Minibinder variants against a DUF1840 domain-containing protein from Pseudomonadota

Target sequence: MAIITFKSPAAGDVIMFGKVARVLLEVIGKDPDDARGIVTVAQLPDAIAALRRAASEDKARAEAPPGDADEDDDAPRGMEGPVALWQRAAPLIELMQYALAEEQPVIWE

Starting binder sequence: SLSHYSPELVREVRRRTRIVQKAIIRVVALKESGGSKREIRILKRIIKANLSYIPKNIPEAPNLDLLIDILNEL

Predicted structure:
């Protein structure tokens, strides 16, 4: 159960469990086994687009089968483990948008 | 462009963020090794105390909702 932190000079840290971070790293085309890495300014637009696409697809999948949660047909968290991918992608996208606007990279470690 | 907050506030936010991050990493290590539940409880109090001093809605602050979610799963 590792912790991965995404950082940029442009905004505050996004801290998450490594299991979730590795999935997001794969989505943006980085090696999830790299303990440290960088998303350059040039790479940010494509990374943001990839995360948005993956988050949209994950949300659609989570809403497709009726769940058995309380009065909601969607039960992704109780059925798929602790945290759904789309719930974690939004804060990372926001960090990357700040970074792109200020022409700063994003790193993880 | 970034909002301009006092350099002293930004430094304090970053310092407390580092304290929180290190404490979370220690709790994870203790849980994986079957370590002291009492030490875990103390570290969680340290995390909560430091988070309470971090102002919301400044760009240099860590994402607090994610940290609260992590803390709830620890």
């Amino acid at each position: 159960m590792a912790i991965i932190t995404f950082k940029s000079p442009a905004a505050g840290d996004v801290i998450m469990f490594g299991k979730v971070a590795r999935v997001l790293l794969e989505v943006i085309g980085k090696d999830p086994d790299d303990a440290r890495g960088i998303v350059t300014v040039a790479q940010l637009p494509d990374a943001i687009a990839a995360l948005r696409r993956a988050a949209s697809e994950d949300k659609a999948r989570a809403e497709a089968p009726p769940g058995d949660a309380d009065e909601d047909d969607d039960a992704p968290r109780g059925m798929e483990g602790p945290v759904a991918l789309w719930q974690r992608a939004a804060p990372l996208i926001e960090l990357m948008q700040y970074a792109l606007a200020e022409e700063q990279p994003v790193i993880w470690e | 462009s970034l909002s301009h907050y006092s350099p002293e506030l930004v430094r304090e936010v970053r310092r407390r963020t580092r304290i929180v991050q290190k404490a979370i990493i220690r709790v994870v290590a203790l849980k994986e090794s079957g370590g002291s539940k009492r030490e875990i409880r103390i570290l969680k109090r340290i995390i909560k105390a430091n988070l309470s001093y971090i102002p919301k809605n400044i760009p240099e602050a860590p994402n607090l909702d994610l940290l609260i979610d992590i803390l709830n799963e620890l």

The site combines the target's strand residues Ile3, Ile15, Met16 and Phe17 with a helix bearing Arg88 and Pro91. The 74-residue binder meets it mainly through helices 1 and 3. All structures and outcomes here are computed predictions, with no binding measurements behind them. Each mutant is made from, and compared with, the template, meaning the best design so far, and swaps always refer to the binder.

Asp69→Glu/Leu74→His alters a helix 3 residue that forms a salt bridge with target Arg88 and the terminal residue, which rests on target Phe17. The mutant scores below the starting design. It cannot be placed reliably on the target, so contacts do not reveal whether the longer acid or the more polar terminus is responsible.

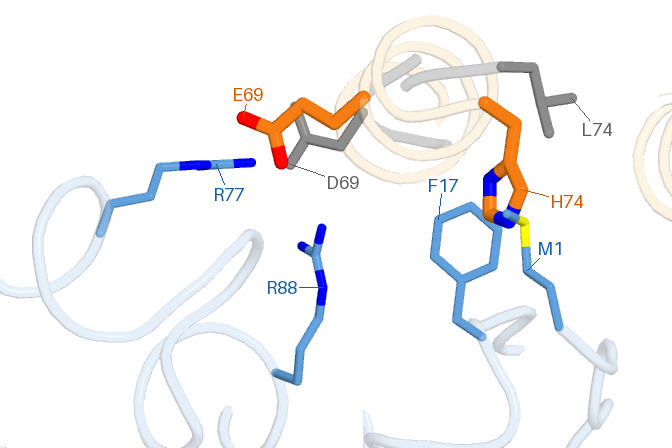
Asp69→Glu/Leu74→His is laid onto the template's pose near target Phe17 and Arg88, with old side chains gray, new ones orange and target residues blue. The close-ups each come from a single predicted structure, whose polar contacts are dashed; the text counts only contacts that most of the models share.

In Ile70→Met/Asn72→Gln, both on helix 3, the original isoleucine lies against target Ile15, Met16 and Phe17, while the asparagine has no lasting partner. This pair scores far above the start and becomes the template. Met70 covers the same residues, and Gln72 stays free. Elsewhere, binder Asn63 gains contact with target Val14 and a hydrogen bond to the Ile15 backbone, and binder Asp69 reaches target Val83. Flexible, unbranched methionine may let the helix settle more closely, although neither swap is tested alone.

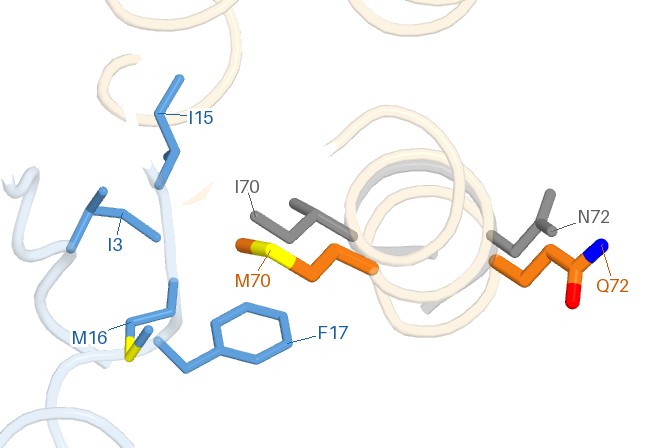
Ile70→Met/Asn72→Gln is shown with target Ile3, Ile15, Met16 and Phe17.

Asp69→Ser shortens the side chain that now leans on target Val83. The result falls far below the template. Serine only grazes target Val83 and Arg88, and binder Asn63 loses its hold on target residues 13 to 15. Aspartate's reach and its negative charge near the arginine probably help seat helix 3.

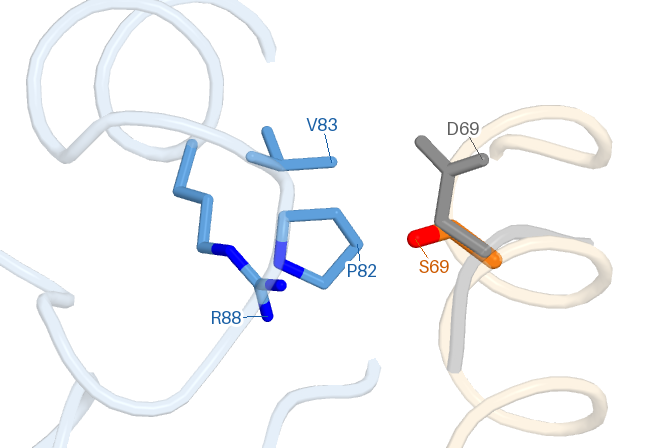
Asp69→Ser appears beside target Pro82, Val83 and Arg88.

Lys48→Arg/Asp69→Ser combines that same change beside target Val83 with one at a helix 2 lysine that has no stable target contact. It too scores far below the template. Arg48 finds no partner, and Ser69 hardly reaches the valine. The serine, given its effect alone, is likely enough to explain the drop.

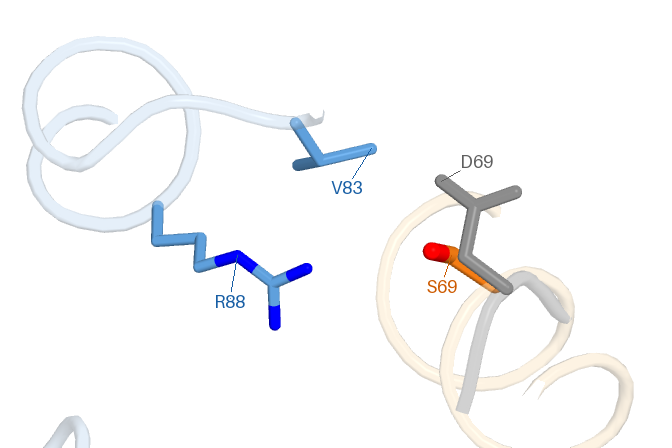
The Asp69→Ser swap of this pair is drawn with target Val83 and Arg88.

On helix 1, Gln21→Asn/Val28→Leu replaces a glutamine that hydrogen-bonds to target Thr5 and touches Ile15, along with a valine that sits on target Ile3. The mutant lands far below the template. Asn21 makes only glancing contacts, Leu28 moves to target Ala2 and Phe17, and helix 3 loses contacts through binder Asn63 and Asp69. The amide may be too short, the leucine too bulky, or both.

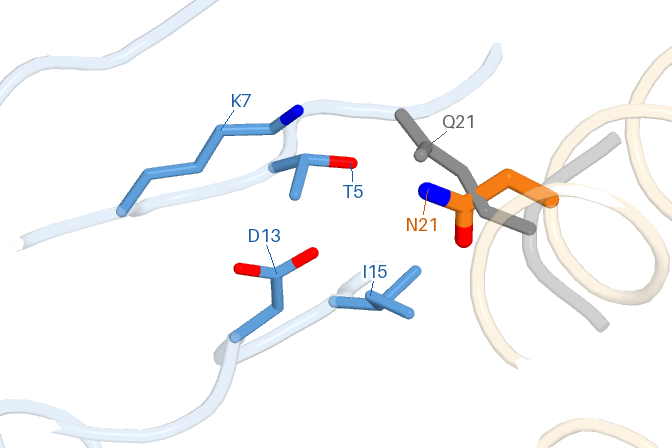
Gln21→Asn is shown among target Thr5, Lys7, Asp13 and Ile15.

Asn63→Gln/Met70→Asn acts on helix 3, where Asn63 bonds to the target backbone at Asp13 and Ile15 and touches Val14 and Pro91, and Met70 covers target Ile15 to Phe17. It scores far below the template. In a shifted pose, Gln63 contacts target Asp13 and Val14, while Asn70 retains only Phe17. A short polar residue probably covers the hydrophobic patch poorly, though Gln63 may share the blame.

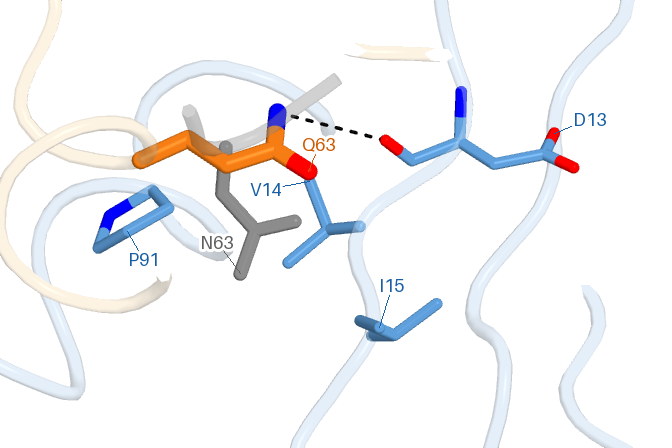
Asn63→Gln is seen with target Asp13, Val14, Ile15 and Pro91.

Leu67→Ser changes a helix 3 leucine that rests against target Ile15. This single swap puts the design far below the template. No dependable bound arrangement emerges, but a small hydroxyl side chain would be expected to remove nonpolar packing and perhaps destabilize the helix.

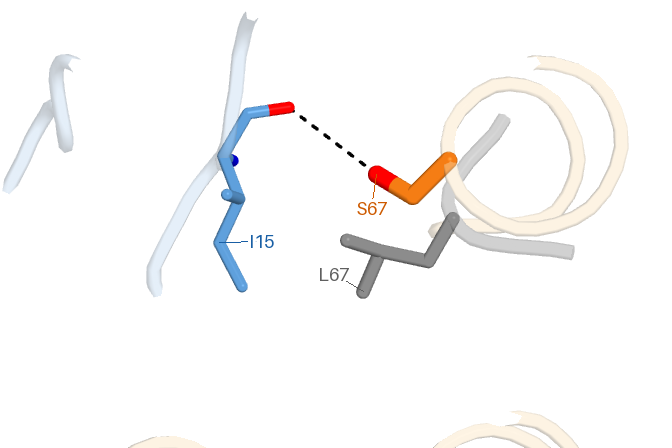
Leu67→Ser is drawn next to target Ile15.

Arg14→Ala/Leu66→Met involves a helix 1 arginine that brushes target Pro9 and a helix 3 leucine set against target Arg88 and Pro91. The pair scores far below the template. Ala14 makes no lasting contact, while Met66 keeps the leucine's partners and adds target Met16. The binder also shifts: its Thr17 leaves target Asp13, its Gln21 loses the bond to Thr5, and its Ile24 moves from Ile3 to Ile15. Either swap could underlie the drop.

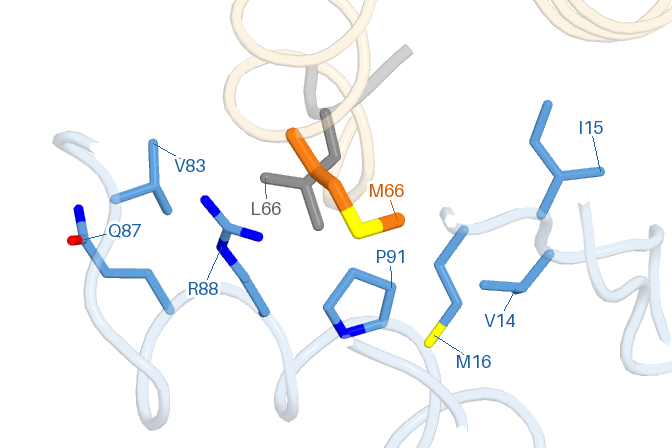
Leu66→Met appears with target residues including Met16, Arg88 and Pro91.

With Val28→Leu/Ala61→Arg, the valine on target Ile3 changes alongside a loop alanine that skims target Gly12. The outcome is far below the template. Arg61 still only skims the glycine, Leu28 turns to target Phe17, and binder Met70 loses target Ile15 and Met16. Both Leu28 mutants give up helix 3 contacts, suggesting crowding near Phe17, although leucine is never tested alone.

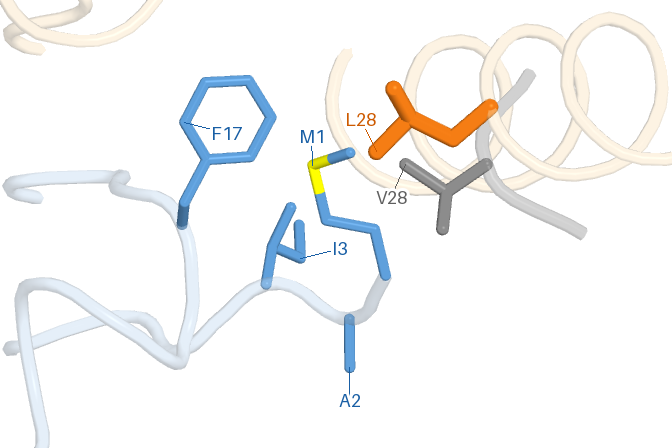
Val28→Leu is shown with target Met1, Ala2, Ile3 and Phe17.

Glu60→Val/Glu73→Asp replaces a loop glutamate lightly touching target Ala11 and Gly12, and a helix 3 glutamate that lies on target Phe17 and pairs with Arg88. This mutant scores below the template. The pose shifts, Val60 has no stable partner, and Asp73 keeps the phenylalanine contact without the salt bridge. The acid's shorter reach may contribute.

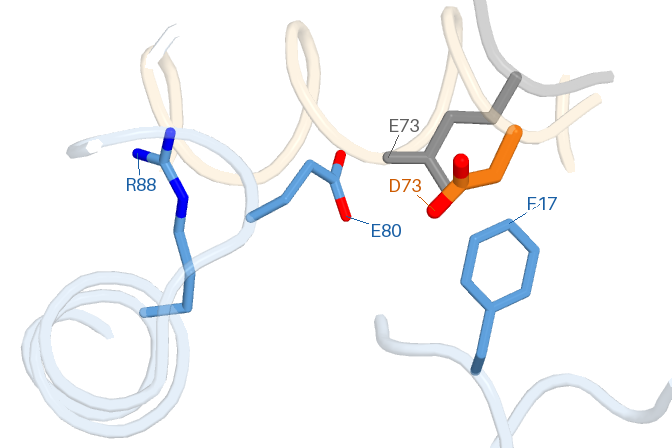
Glu73→Asp is drawn with target Phe17, Glu80 and Arg88.

Glu60→Leu/Pro62→His changes the same loop glutamate and a nearby proline that grazes target Gly12 and Asp13. It comes in below the template. Leu60 makes no persistent contact, while His62 meets target Pro91 and Glu94 as the binder repositions. The contacts offer no clear explanation, though losing proline may loosen the loop.

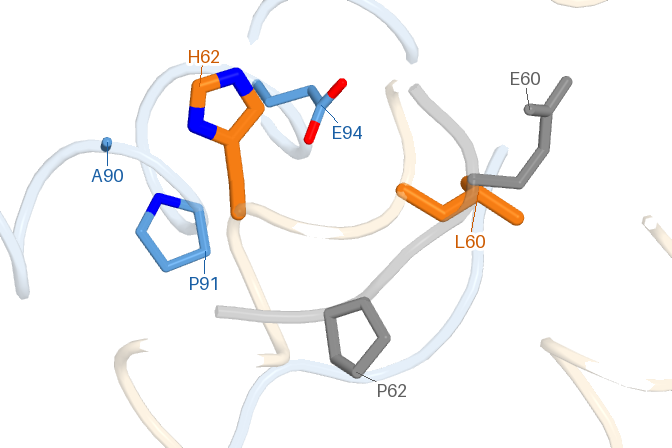
Glu60→Leu/Pro62→His is shown near target Ala90, Pro91 and Glu94, with the old binder laid onto the new pose.

Leu66→His puts a polar ring where leucine contacts target Arg88 and Pro91. The design scores below the template. In a shifted pose, His66 hydrogen-bonds to the target Ile15 backbone and touches Met16 and Pro91, but leaves Arg88. The new bond may not repay the cost of burying a polar group.

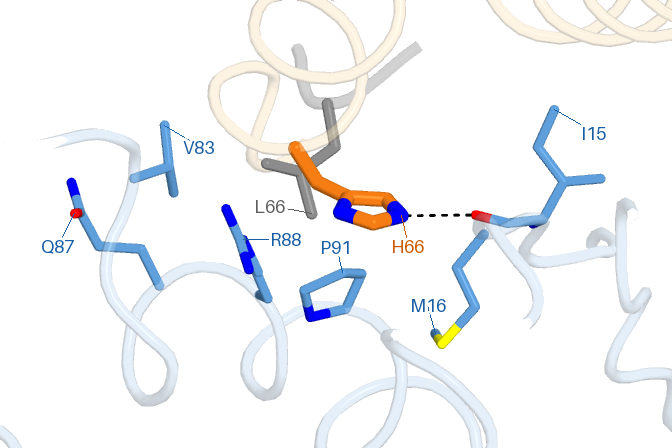
Leu66→His sits among target Ile15, Met16, Arg88 and Pro91.

Asn63→Arg/Leu67→Met alters the asparagine that runs along target residues 13 to 15 and the leucine on target Ile15. Together they score below the template. The binder moves, with Arg63 bonding to the target backbone at Gly12 and Asp13 and Met67 lacking a regular contact. The longer side chains seem to fit less closely against the strand, though their effects cannot be separated.

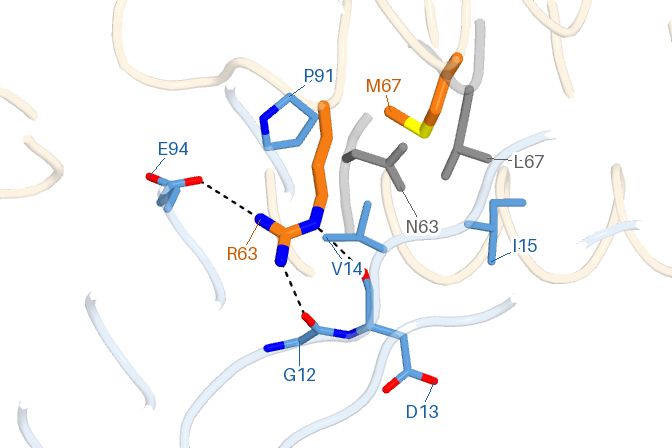
Asn63→Arg/Leu67→Met is seen with target Gly12, Asp13, Val14 and Ile15.

Glu60→Lys/Leu67→Val reverses the loop charge near target Ala11 and Gly12 and shortens the residue on target Ile15. This combination falls far below the template. Neither new side chain keeps a target contact, binder Pro59 leaves target Tyr98, and binder Asn63 loses target Val14 and Ile15. Serine, methionine and valine at position 67 all occur in lower-scoring mutants, suggesting that leucine's shape matters as well as its hydrophobicity.

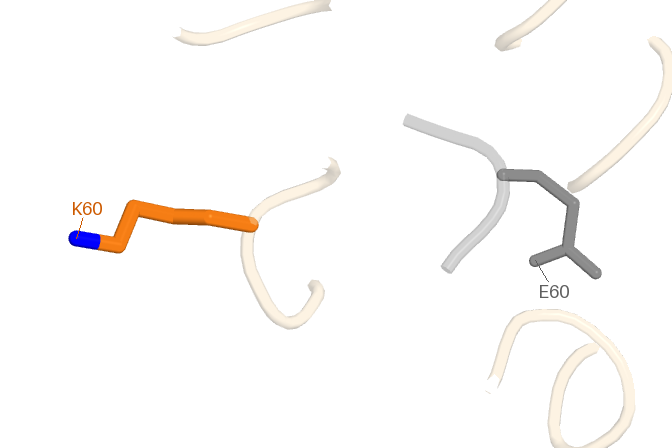
Glu60→Lys is shown with the old binder laid onto the new pose and no target residue near enough to draw.

Met70→Arg introduces a charge where methionine spans target Ile15, Met16 and Phe17. It scores far below the template. The mutant has no reliable placement, plausibly because arginine is costly to bury on a nonpolar patch close to target Arg88.

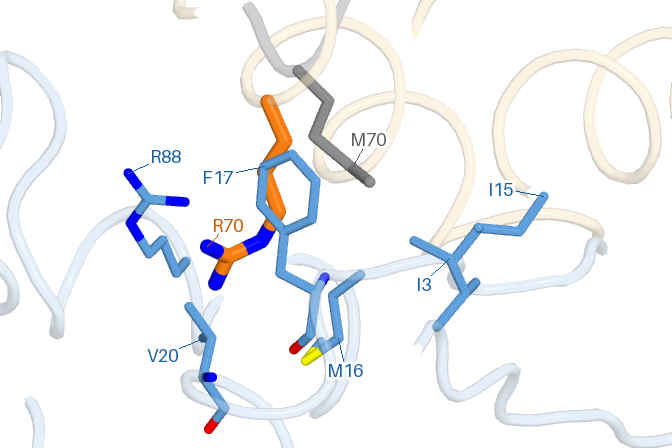
Met70→Arg is laid onto the template's pose beside target Ile15, Met16, Phe17 and Arg88.

Lys48→Arg/Asp65→Tyr changes residues on helices 2 and 3, neither in sustained contact with the target. The mutant scores above the template and replaces it. Arg48 remains unengaged, whereas Tyr65 lies against target Gln87. The pose shifts so that binder Gln21 trades target Thr5 for the Asp13 backbone, and binder Ile24 and Ile25 meet target Ile15. Similar shifts occur in lower-scoring mutants, so the added aromatic packing is a likelier explanation, although Tyr65 is not tested without Arg48.

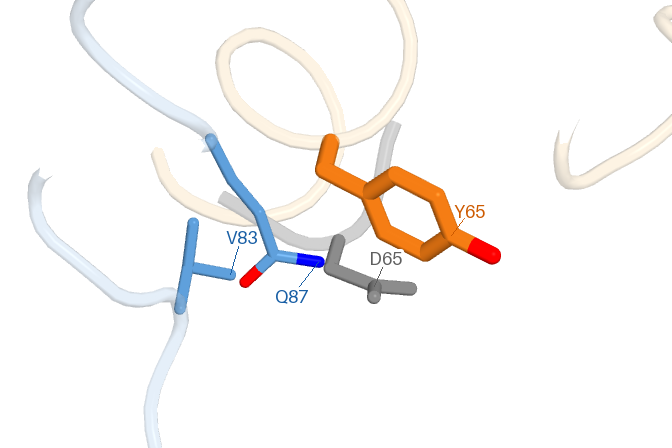
Asp65→Tyr appears with target Val83 and Gln87, with the old binder laid onto the new pose.

Pro55→His replaces a helix 2 proline with no regular target partner. It scores above the template and is carried forward. His55 rests on target Met79, while binder Val28 gains target Phe17 and binder Gln72 bonds to the backbone of target Gly81. The ring probably extends the interface, and removing proline may also relax the helix.

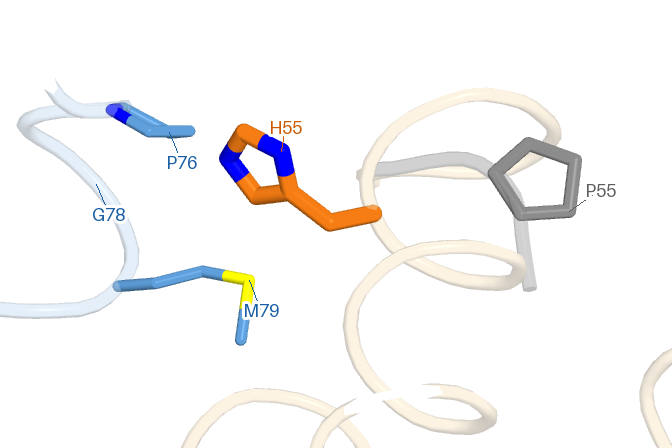
Pro55→His is drawn with target Pro76, Gly78 and Met79.

Pro62→Phe/Met70→Ile changes the loop proline, now against target Pro91 and Glu94, and restores isoleucine where methionine covers target Ile15 to Phe17. The pair scores far below the template. No trustworthy pose is available to interpret. The result fits a preference for methionine at 70, but the bulky phenylalanine could also be responsible.

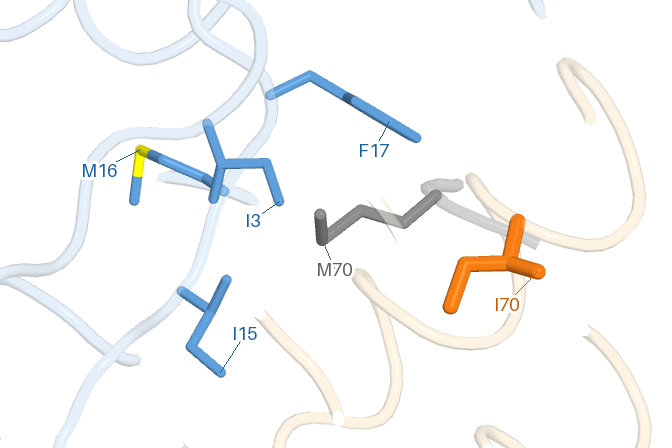
Met70→Ile is shown with target Ile3, Ile15, Met16 and Phe17.

The best design carries Lys48→Arg/Pro55→His/Asp65→Tyr/Ile70→Met/Asn72→Gln. It scores far above the start, and its interface is predicted with confidence.

Final binder sequence: SLSHYSPELVREVRRRTRIVQKAIIRVVALKESGGSKREIRILKRIIRANLSYIHKNIPEAPNLYLLIDMLQEL

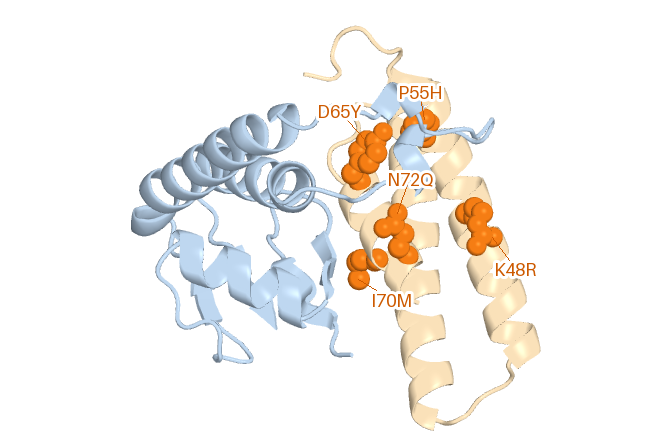
The whole final complex shows the target in pale blue and the binder in pale orange, with side chains that differ from the start as orange spheres.

The predictions favor a binder that covers the target's Ile3 and Ile15 to Phe17 with closely fitted nonpolar side chains: Ile24, Ile25 and Val28 on helix 1, and Met70 on helix 3, supported by leucines at 66 and 67. Around this core they favor binder Gln21 for hydrogen bonding, Pro62 and Asn63 near target Pro91, and the acids Asp69 and Glu73, which in the final model pair with target Arg88 and Lys19. At the rim, rings at binder positions 55 and 65 appear useful against target Met79 and Gln87. Single swaps argue against serine at 67 or 69, histidine at 66 and arginine at 70. Paired swaps suggest, less firmly, avoiding shorter residues at 21 or 73 and larger ones at 28, 62 or 63.